Reshaping a minibinder against a DUF6916 protein

The surface this minibinder covers is made mostly of beta strands, where aromatic and aliphatic side chains lie among serines, beside a loop carrying charged residues. It belongs to a DUF6916 domain-containing protein from Gammaproteobacteria. All structures and binding outcomes here are computed, and none has been tested by experiment.

The target sequence, which may be one domain of the protein: MKKFDFETLNNLIDQSIQLKDGENKIVELKVEKVSLPKASDPGYEAFSVDLSSEKDVHCPSGNYLFSHDAFGETQLFMSPYAADKYQIVIARKK

The starting binder: NKITKKQQNKIKKLVSKVIKKLKENDLSKKEIIKLVKKLLKEIKKVLKDHPKAQKIFKDKMLGAAKQSDDATELIIALMLIVEKVFEMFNN

The two are predicted to dock like this:
């Protein structure tokens, strides 16, 4: 089953994923790093994804529709933390 | 331009108080967002010399509060956010 999860994103390191903003503009972001939290909770999954852009794109904090053949489509909150650097934080019940 | 260990410890204490409230109370989404906004005001006081870090905490913690389906999801997200932001400003 296609899922936006740690294993799937970890296998996508150095590959690009697509996102659409509210204006349906397509942006490609490279998966730089996928991190697990120091502590875990057995009923929940959590991880972070660090993303970068090669172009001068400006993606403000917000919800975007992310897509890739490996995980399909999912709407996720993403926030910038530096020029051309973005992060998704996932914490959800299994 | 690092977040000092003293600042980190203060932020950890502030977040721990919020986590305790989330565990001990059955808060509505509106109450959770208010609690996170209050936390962010306190973090802003600790990080007066770090406007970039303030903005990053604000964006991430408000996002987590809005998207979390239960208190445990938010607790986990807050802990991970703190970890990641400290890494960003500690090299």
């Amino acid at each position: 089953m296609k899922k936006f999860d740690f294993e799937t994103l970890n296998n996508l390191i150095d590959q690009s994923i697509q996102l659409k903003d509210g204006e349906n503009k397509i942006v490609e972001l490279k998966v730089e790093k996928v991190s697990l939290p120091k502590a875990s909770d057995p009923g929940y999954e959590a991880f972070s994804v660090d993303l970068s852009s090669e172009k001068d794109v400006h993606c403000p904090s917000g919800n975007y529709l992310f897509s890739h053949d490996a995980f399909g489509e999912t709407q996720l909150f993403m926030s910038p933390y530096a020029a051309d650097k973005y992060q998704i934080v996932i914490a959800r019940k299994k | 331009n690092k977040i000092t260990k003293k600042q980190q410890n203060k932020i950890k204490k502030l977040v721990s108080k919020v986590i305790k409230k989330l565990k001990e109370n059955d808060l509505s989404k509106k109450e959770i967002i208010k609690l996170v906004k209050k936390l962010l005001k306190e973090i802003k006081k600790v990080l007066k010399d770090h406007p970039k870090a303030q903005k990053i905490f604000k964006d991430k913690m408000l996002g987590a509060a809005k998207q979390s389906d239960d208190a445990t999801e938010l607790i986990i997200a807050l802990m991970l956010i703190v970890e990641k932001v400290f890494e960003m400003f500690n090299n």

The binder meets the target with its third and fourth helices and the loop between them. Each mutant is made from the best design so far, the current lead, and compared with it.

The first mutant changes methionine 88 to histidine in the binder's fourth helix, where the methionine rests against target Tyr81. With this substitution, predicted affinity climbs. His88 keeps the contact and adds a hydrogen bond to that tyrosine's backbone. A flat ring plausibly suits the aromatic neighbor, and the mutant becomes the current lead.

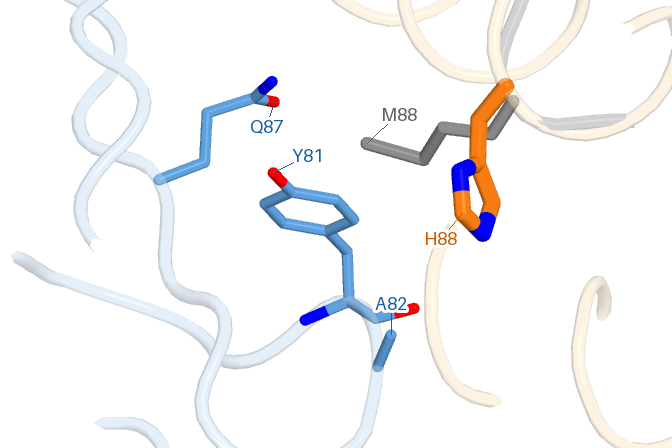
Methionine 88 to histidine near target Tyr81, Ala82 and Gln87, with the old side chain gray, the new one orange and target residues blue. Each close-up shows one of several predicted models, with close polar atoms joined by dashes; the text goes by what most predictions agree on, which may be fewer bonds.

Next come leucine 80 to histidine and lysine 84 to arginine, in the same helix. The leucine touches target Pro37, Phe47 and Val89, while the lysine contacts target Ser35, Ser48 and Gln87 and forms a salt bridge with Asp50. Following these substitutions, the target is expected to be bound better than by the current lead.

His80 lies along target Ser35, Leu36 and Pro37, and both new residues hydrogen bond to target Ser48. Arg84 keeps the salt bridge and a bond to target Ser35, though the like charge of target Lys33 remains close. The added bonding may help, but neither substitution can be credited alone. Both are carried forward.

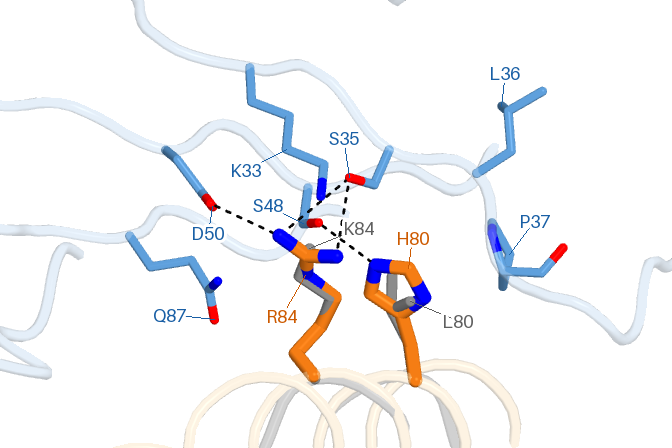
Leucine 80 to histidine and lysine 84 to arginine near target Ser35, Pro37, Ser48 and Asp50.

In the third helix, glycine 63 to tyrosine enlarges a residue that only grazes target Phe77. Relative to the current lead, modeled binding deteriorates. The tyrosine leans on that phenylalanine and hydrogen bonds to target Asn63, but binder Ile76 loses target Ala91 and binder Arg84 loses its salt bridge. Accommodating the ring may shift the neighboring helix.

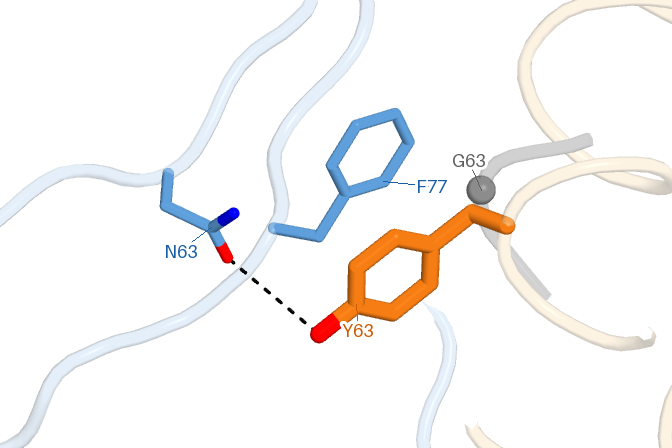
Glycine 63 to tyrosine near target Asn63 and Phe77.

Another mutant combines aspartate 70 to glutamate with arginine 84 to tyrosine. The aspartate, in the binder's loop, touches and hydrogen bonds to target Tyr44, and the arginine bonds to target Ser35, Ser48 and Asp50. The pair is a large predicted loss for binding. Glu70 preserves the loop's contacts, whereas Tyr84 rests on target Tyr81 and Gln87 without any of the arginine's bonds, making it the likelier cause.

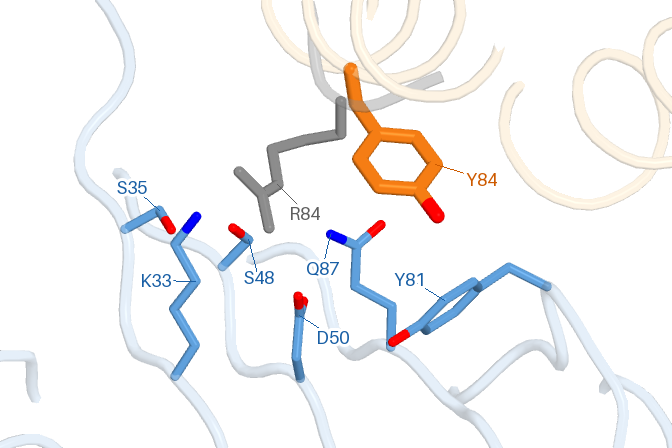
Arginine 84 to tyrosine near target Ser35, Asp50, Tyr81 and Gln87.

Glutamate 83 to serine alters a fourth-helix residue that lies against target Lys38 and hydrogen bonds to its backbone. Adding this substitution is expected to make binding weaker. Ser83 hardly meets the lysine, probably because it is too short to span the gap to the target's loop.

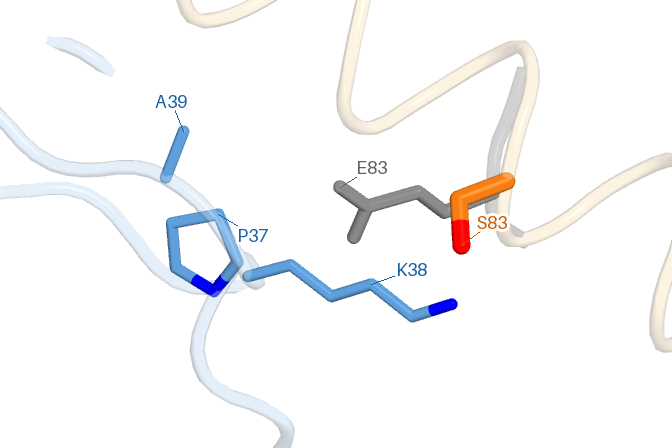
Glutamate 83 to serine near target Pro37, Lys38 and Ala39.

Histidine 80 to phenylalanine and glutamate 83 to tyrosine replace the residues bonded to target Ser48 and Lys38, respectively. The computed verdict is reduced binding. Phe80 makes broad contact, including target Ala46 and Phe47, but cannot bond to the serine, and Tyr83 only brushes the lysine. Losing the glutamate's backbone bond may again contribute.

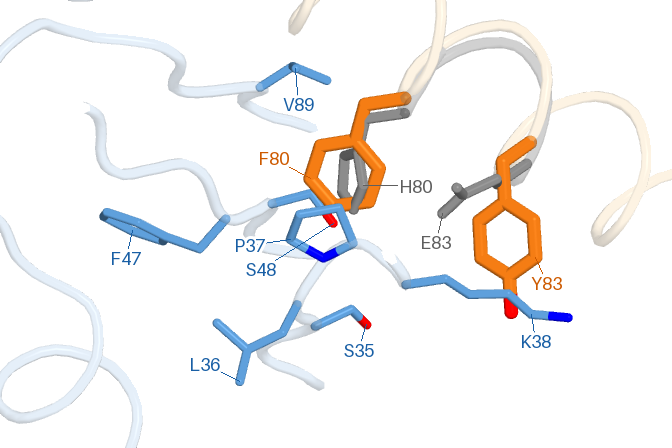
Histidine 80 to phenylalanine and glutamate 83 to tyrosine near target Pro37, Lys38, Phe47 and Ser48.

Isoleucine 81 to proline changes a fourth-helix residue seated on target Val89. Where this substitution is made, predicted affinity falls sharply. Pro81 has no lasting contact, and binder Glu83 and Arg84 lose their bonds to target Lys38 and Ser35. Proline lacks the backbone amide hydrogen that a helix uses, so it probably distorts this stretch.

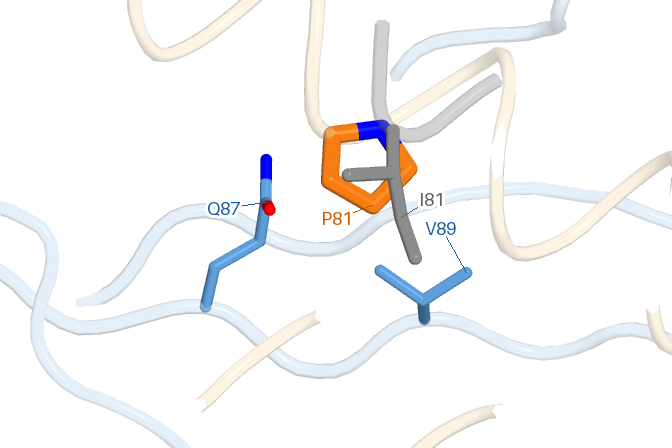
Isoleucine 81 to proline near target Gln87 and Val89.

The next mutant pairs glutamine 67 to asparagine, in the third helix, with histidine 88 to tyrosine. The old residues touch target Phe77 and Tyr81, respectively. Following these changes, the target is predicted to be bound better than by the current lead.

Asn67 only skims target Asn63 and Phe77. Tyr88 gives up the backbone hydrogen bond but stays against target Tyr81, which binder Lys60 now touches too. Better packing around that ring may outweigh the lost polar contacts, including binder Arg84's salt bridge, though the two effects are not separated. This mutant becomes the current lead.

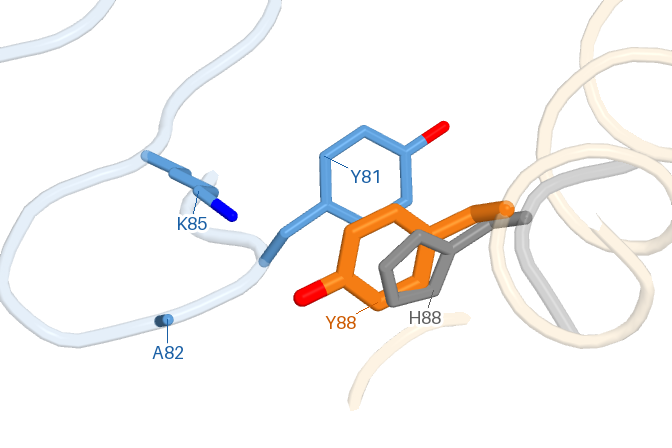
Histidine 88 to tyrosine near target Tyr81, Ala82 and Lys85.

Isoleucine 56 to tyrosine comes with isoleucine 76 to leucine. The first, in the third helix, touches target Tyr81, and the second, in the fourth, touches target Tyr44 and Ala91. Against the current lead, computed binding deteriorates greatly. Tyr56 adds a hydrogen bond to target Gln87, but binder Lys60 leaves target Tyr81. Leu76 trades target Ala91 for Ser40 and Asp41. Either change in shape could spoil a close fit.

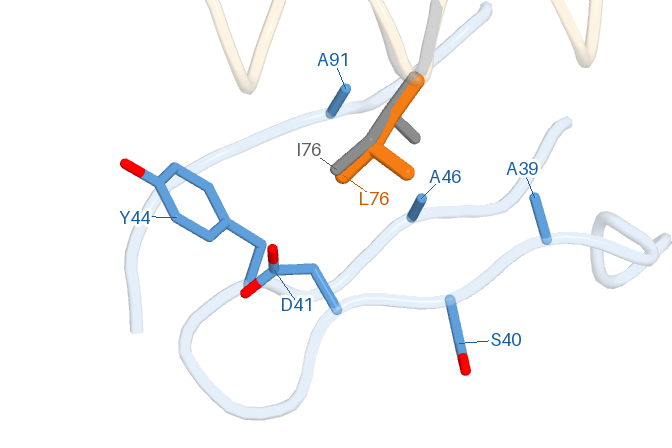
Isoleucine 76 to leucine near target Ser40, Asp41, Tyr44 and Ala91.

Histidine 80 to serine and glutamate 83 to lysine revisit the partners of target Ser48 and Lys38. Together they are a large predicted loss for binding. No reliable arrangement of the complex emerges, so the new contacts are unknown. Plausibly the serine leaves a gap while the new lysine repels target Lys38.

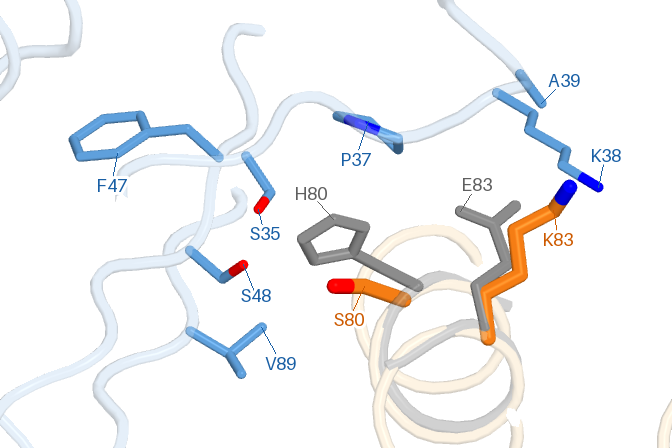
Histidine 80 to serine and glutamate 83 to lysine, overlaid on the current lead's pose near target Pro37, Lys38 and Ser48.

Aspartate 70 to glutamate now accompanies histidine 80 to isoleucine, replacing the residues bonded to target Tyr44 and Ser48. Adding both is expected to make binding little different. Glu70 keeps its bond, Ile80 settles on target Pro37 and Val89, and binder Arg84 switches from target Ser35 to Ser48 and the Leu36 backbone. Hydrophobic packing and rearranged bonds may compensate for the histidine. The current lead stays.

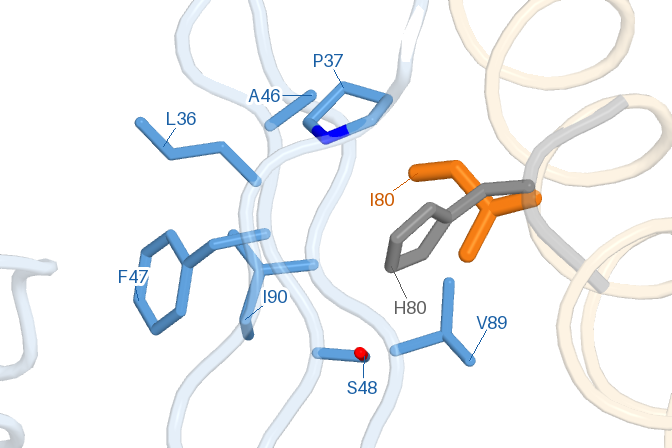
Histidine 80 to isoleucine near target Pro37, Ser48 and Val89.

Isoleucine 76 to phenylalanine and glutamate 83 to aspartate enlarge the residue on target Tyr44 and Ala91 and shorten the one on target Lys38. The modeled verdict is reduced binding. Phe76, like leucine, exchanges target Ala91 for Ser40 and Asp41. Asp83 scarcely reaches the lysine, suggesting that negative charge alone cannot hold this contact.

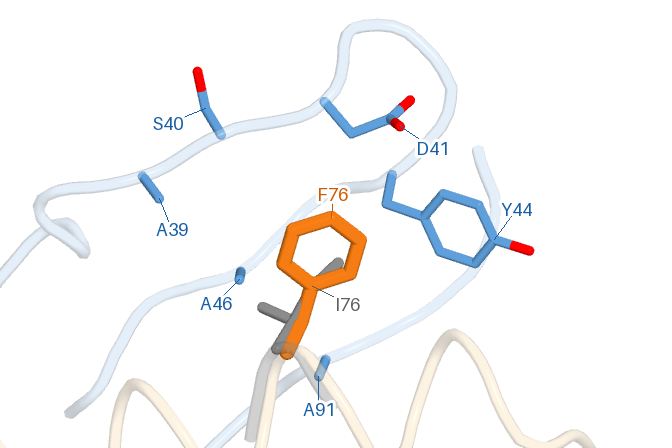
Isoleucine 76 to phenylalanine near target Ser40, Asp41, Tyr44 and Ala91.

Tyrosine 88 to glutamine replaces the ring lying against target Tyr81. With this substitution, predicted affinity drops. Gln88 still touches that tyrosine and restores the bond to its backbone, but binder Lys60 loses contact with it. Aromatic packing here appears to be worth more than the hydrogen bond.

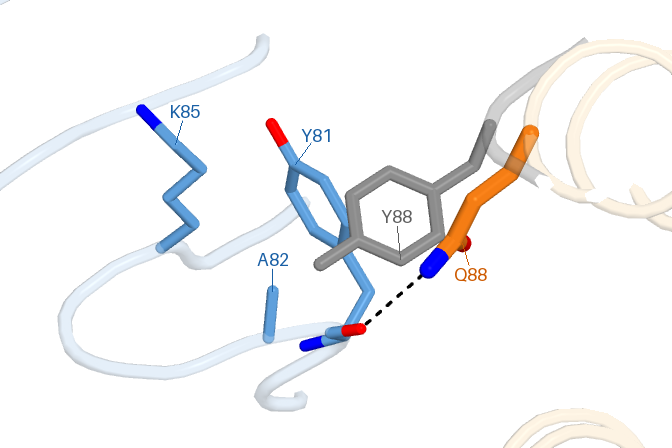
Tyrosine 88 to glutamine near target Tyr81, Ala82 and Lys85.

Isoleucine 56 to valine shortens another neighbor of target Tyr81 by one carbon. Afterward, the target is expected to be bound less well than by the current lead. Val56 keeps the contact, but binder Lys60 again comes away from the ring. Looser packing may explain the result, even though binder Arg84 regains its salt bridge.

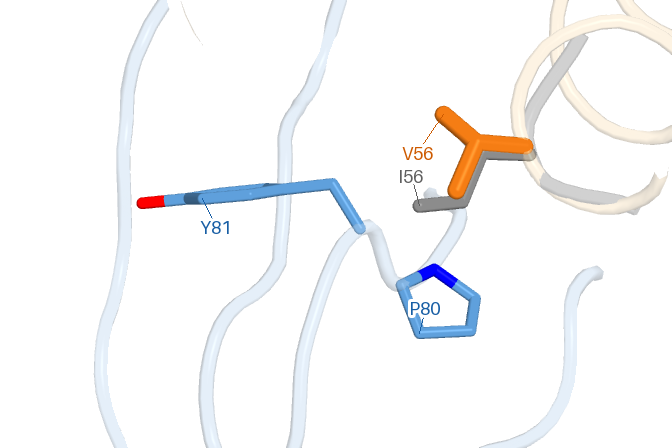
Isoleucine 56 to valine near target Pro80 and Tyr81.

Isoleucine 56 to valine is then joined by aspartate 70 to alanine, changing partners of both target Tyr81 and Tyr44. Relative to the current lead, predicted binding deteriorates severely. The complex is too uncertain for its contacts to be read. Alanine cannot make the aspartate's hydrogen bond, which may compound the cost of valine.

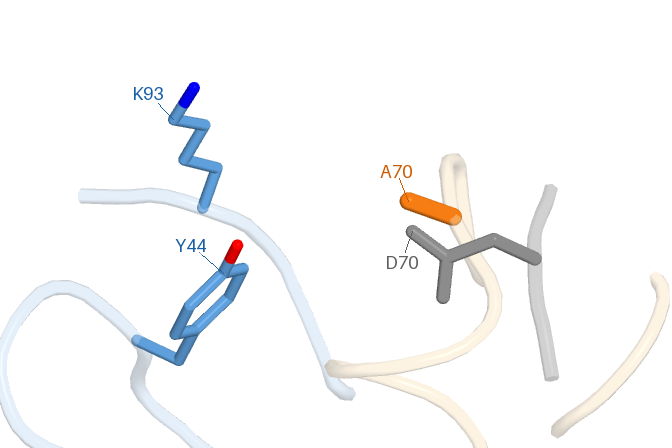
Aspartate 70 to alanine near target Tyr44 and Lys93.

Aspartate 70 to alanine is also paired with glutamate 73 to isoleucine. Both old residues touch target Tyr44, and the glutamate, in the fourth helix, also lies on target Ala91 and Arg92 and bonds to the Lys93 backbone. The combination is a large computed loss for binding. Ala70 makes no stable contact, and Ile73 retains the packing without the bond. The two acidic side chains probably anchor this end of the interface.

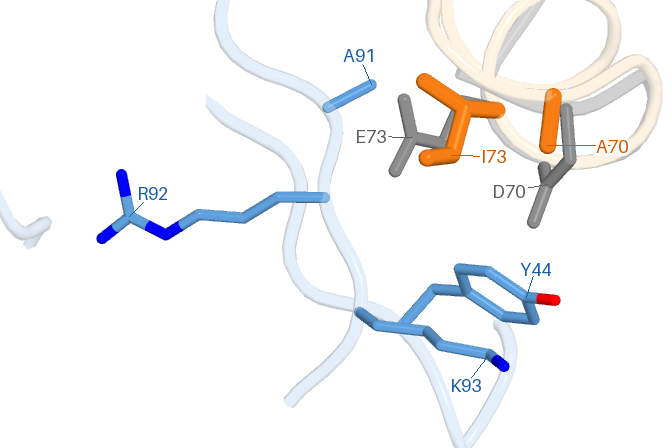
Aspartate 70 to alanine and glutamate 73 to isoleucine near target Tyr44, Ala91, Arg92 and Lys93.

Aspartate 70 to glutamate, on its own, lengthens the loop residue bonded to target Tyr44. Adding it is predicted to leave binding about the same. Glu70 makes the same contacts, so the loop seems to accommodate either carboxylate. This also points to tyrosine 84 as the costly member of its earlier pair, and to isoleucine 80 as roughly neutral. The current lead keeps aspartate.

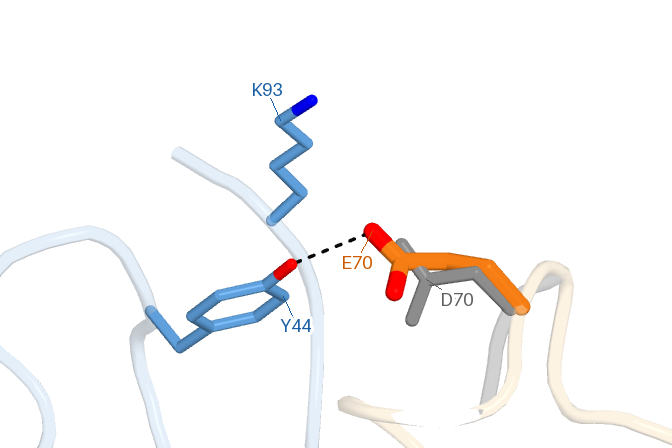
Aspartate 70 to glutamate near target Tyr44 and Lys93.

Aspartate 70 to leucine and arginine 84 to tyrosine replace the residues bonded to target Tyr44 and Ser35. The predicted verdict is greatly reduced binding. The mutant has no dependable placement on the target, but removing polar anchors at two separate sites is a plausible cause.

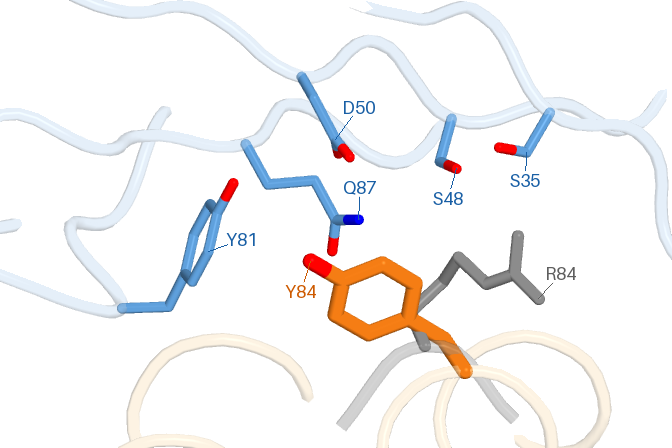
Arginine 84 to tyrosine near target Ser35, Ser48, Asp50 and Gln87.

Aspartate 69 to glycine changes a binder loop residue with no persistent target contact. Where it is made, modeled affinity is essentially preserved. Gly69 makes no lasting contact either, which probably explains the tolerance, and it is not carried forward.

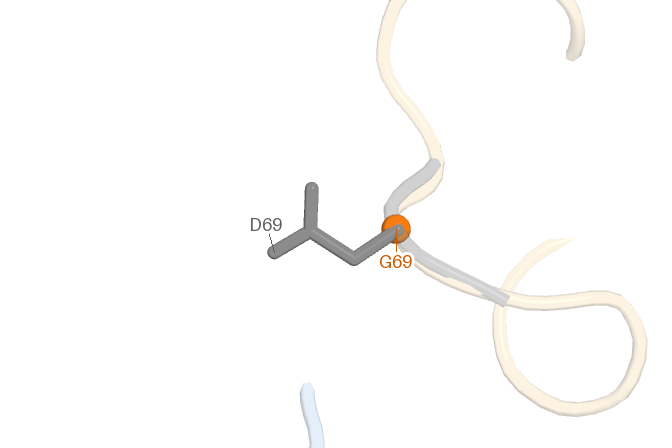
Aspartate 69 to glycine, with no target residue near enough to show.

The best design overall carries glutamine 67 to asparagine, leucine 80 to histidine, lysine 84 to arginine and methionine 88 to tyrosine. It is predicted to bind far better than the starting binder, and its interface is modeled with confidence.

Its sequence: NKITKKQQNKIKKLVSKVIKKLKENDLSKKEIIKLVKKLLKEIKKVLKDHPKAQKIFKDKMLGAAKNSDDATELIIALMHIVERVFEYFNN

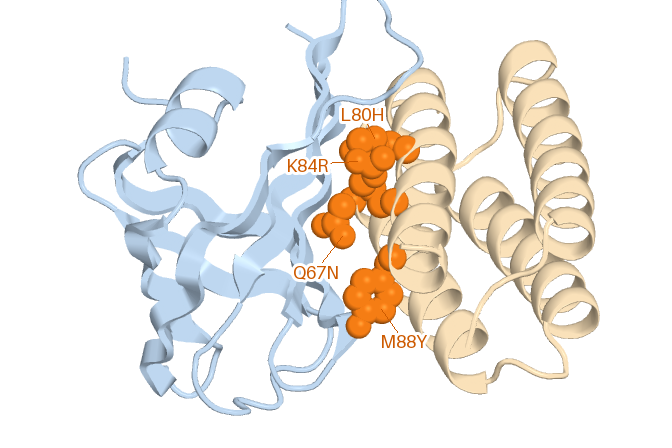
The final complex, with the target pale blue, the binder pale orange and side chains that differ from the start as orange spheres.

The predictions favor a binder that holds two target tyrosines and the surface between them. Around target Tyr81, they favor isoleucine at binder position 56 and an aromatic ring at 88, alongside binder Lys60, which also bonds to target Ser79 and Gln87. Around target Tyr44, they favor either acidic residue at binder position 70, glutamate at 73 and isoleucine at 76, though the evidence for the last two comes from paired substitutions.

Further along the binder's fourth helix, position 80 accepts histidine or isoleucine, Ile81 covers target Val89, position 83 does best with glutamate's reach to the target Lys38 backbone, and position 84 with arginine's hydrogen bonding. The predictions argue against proline within this helix, tyrosine at binder positions 63 or 84, and nonpolar replacements at 70. They also caution against trading close packing for an extra hydrogen bond.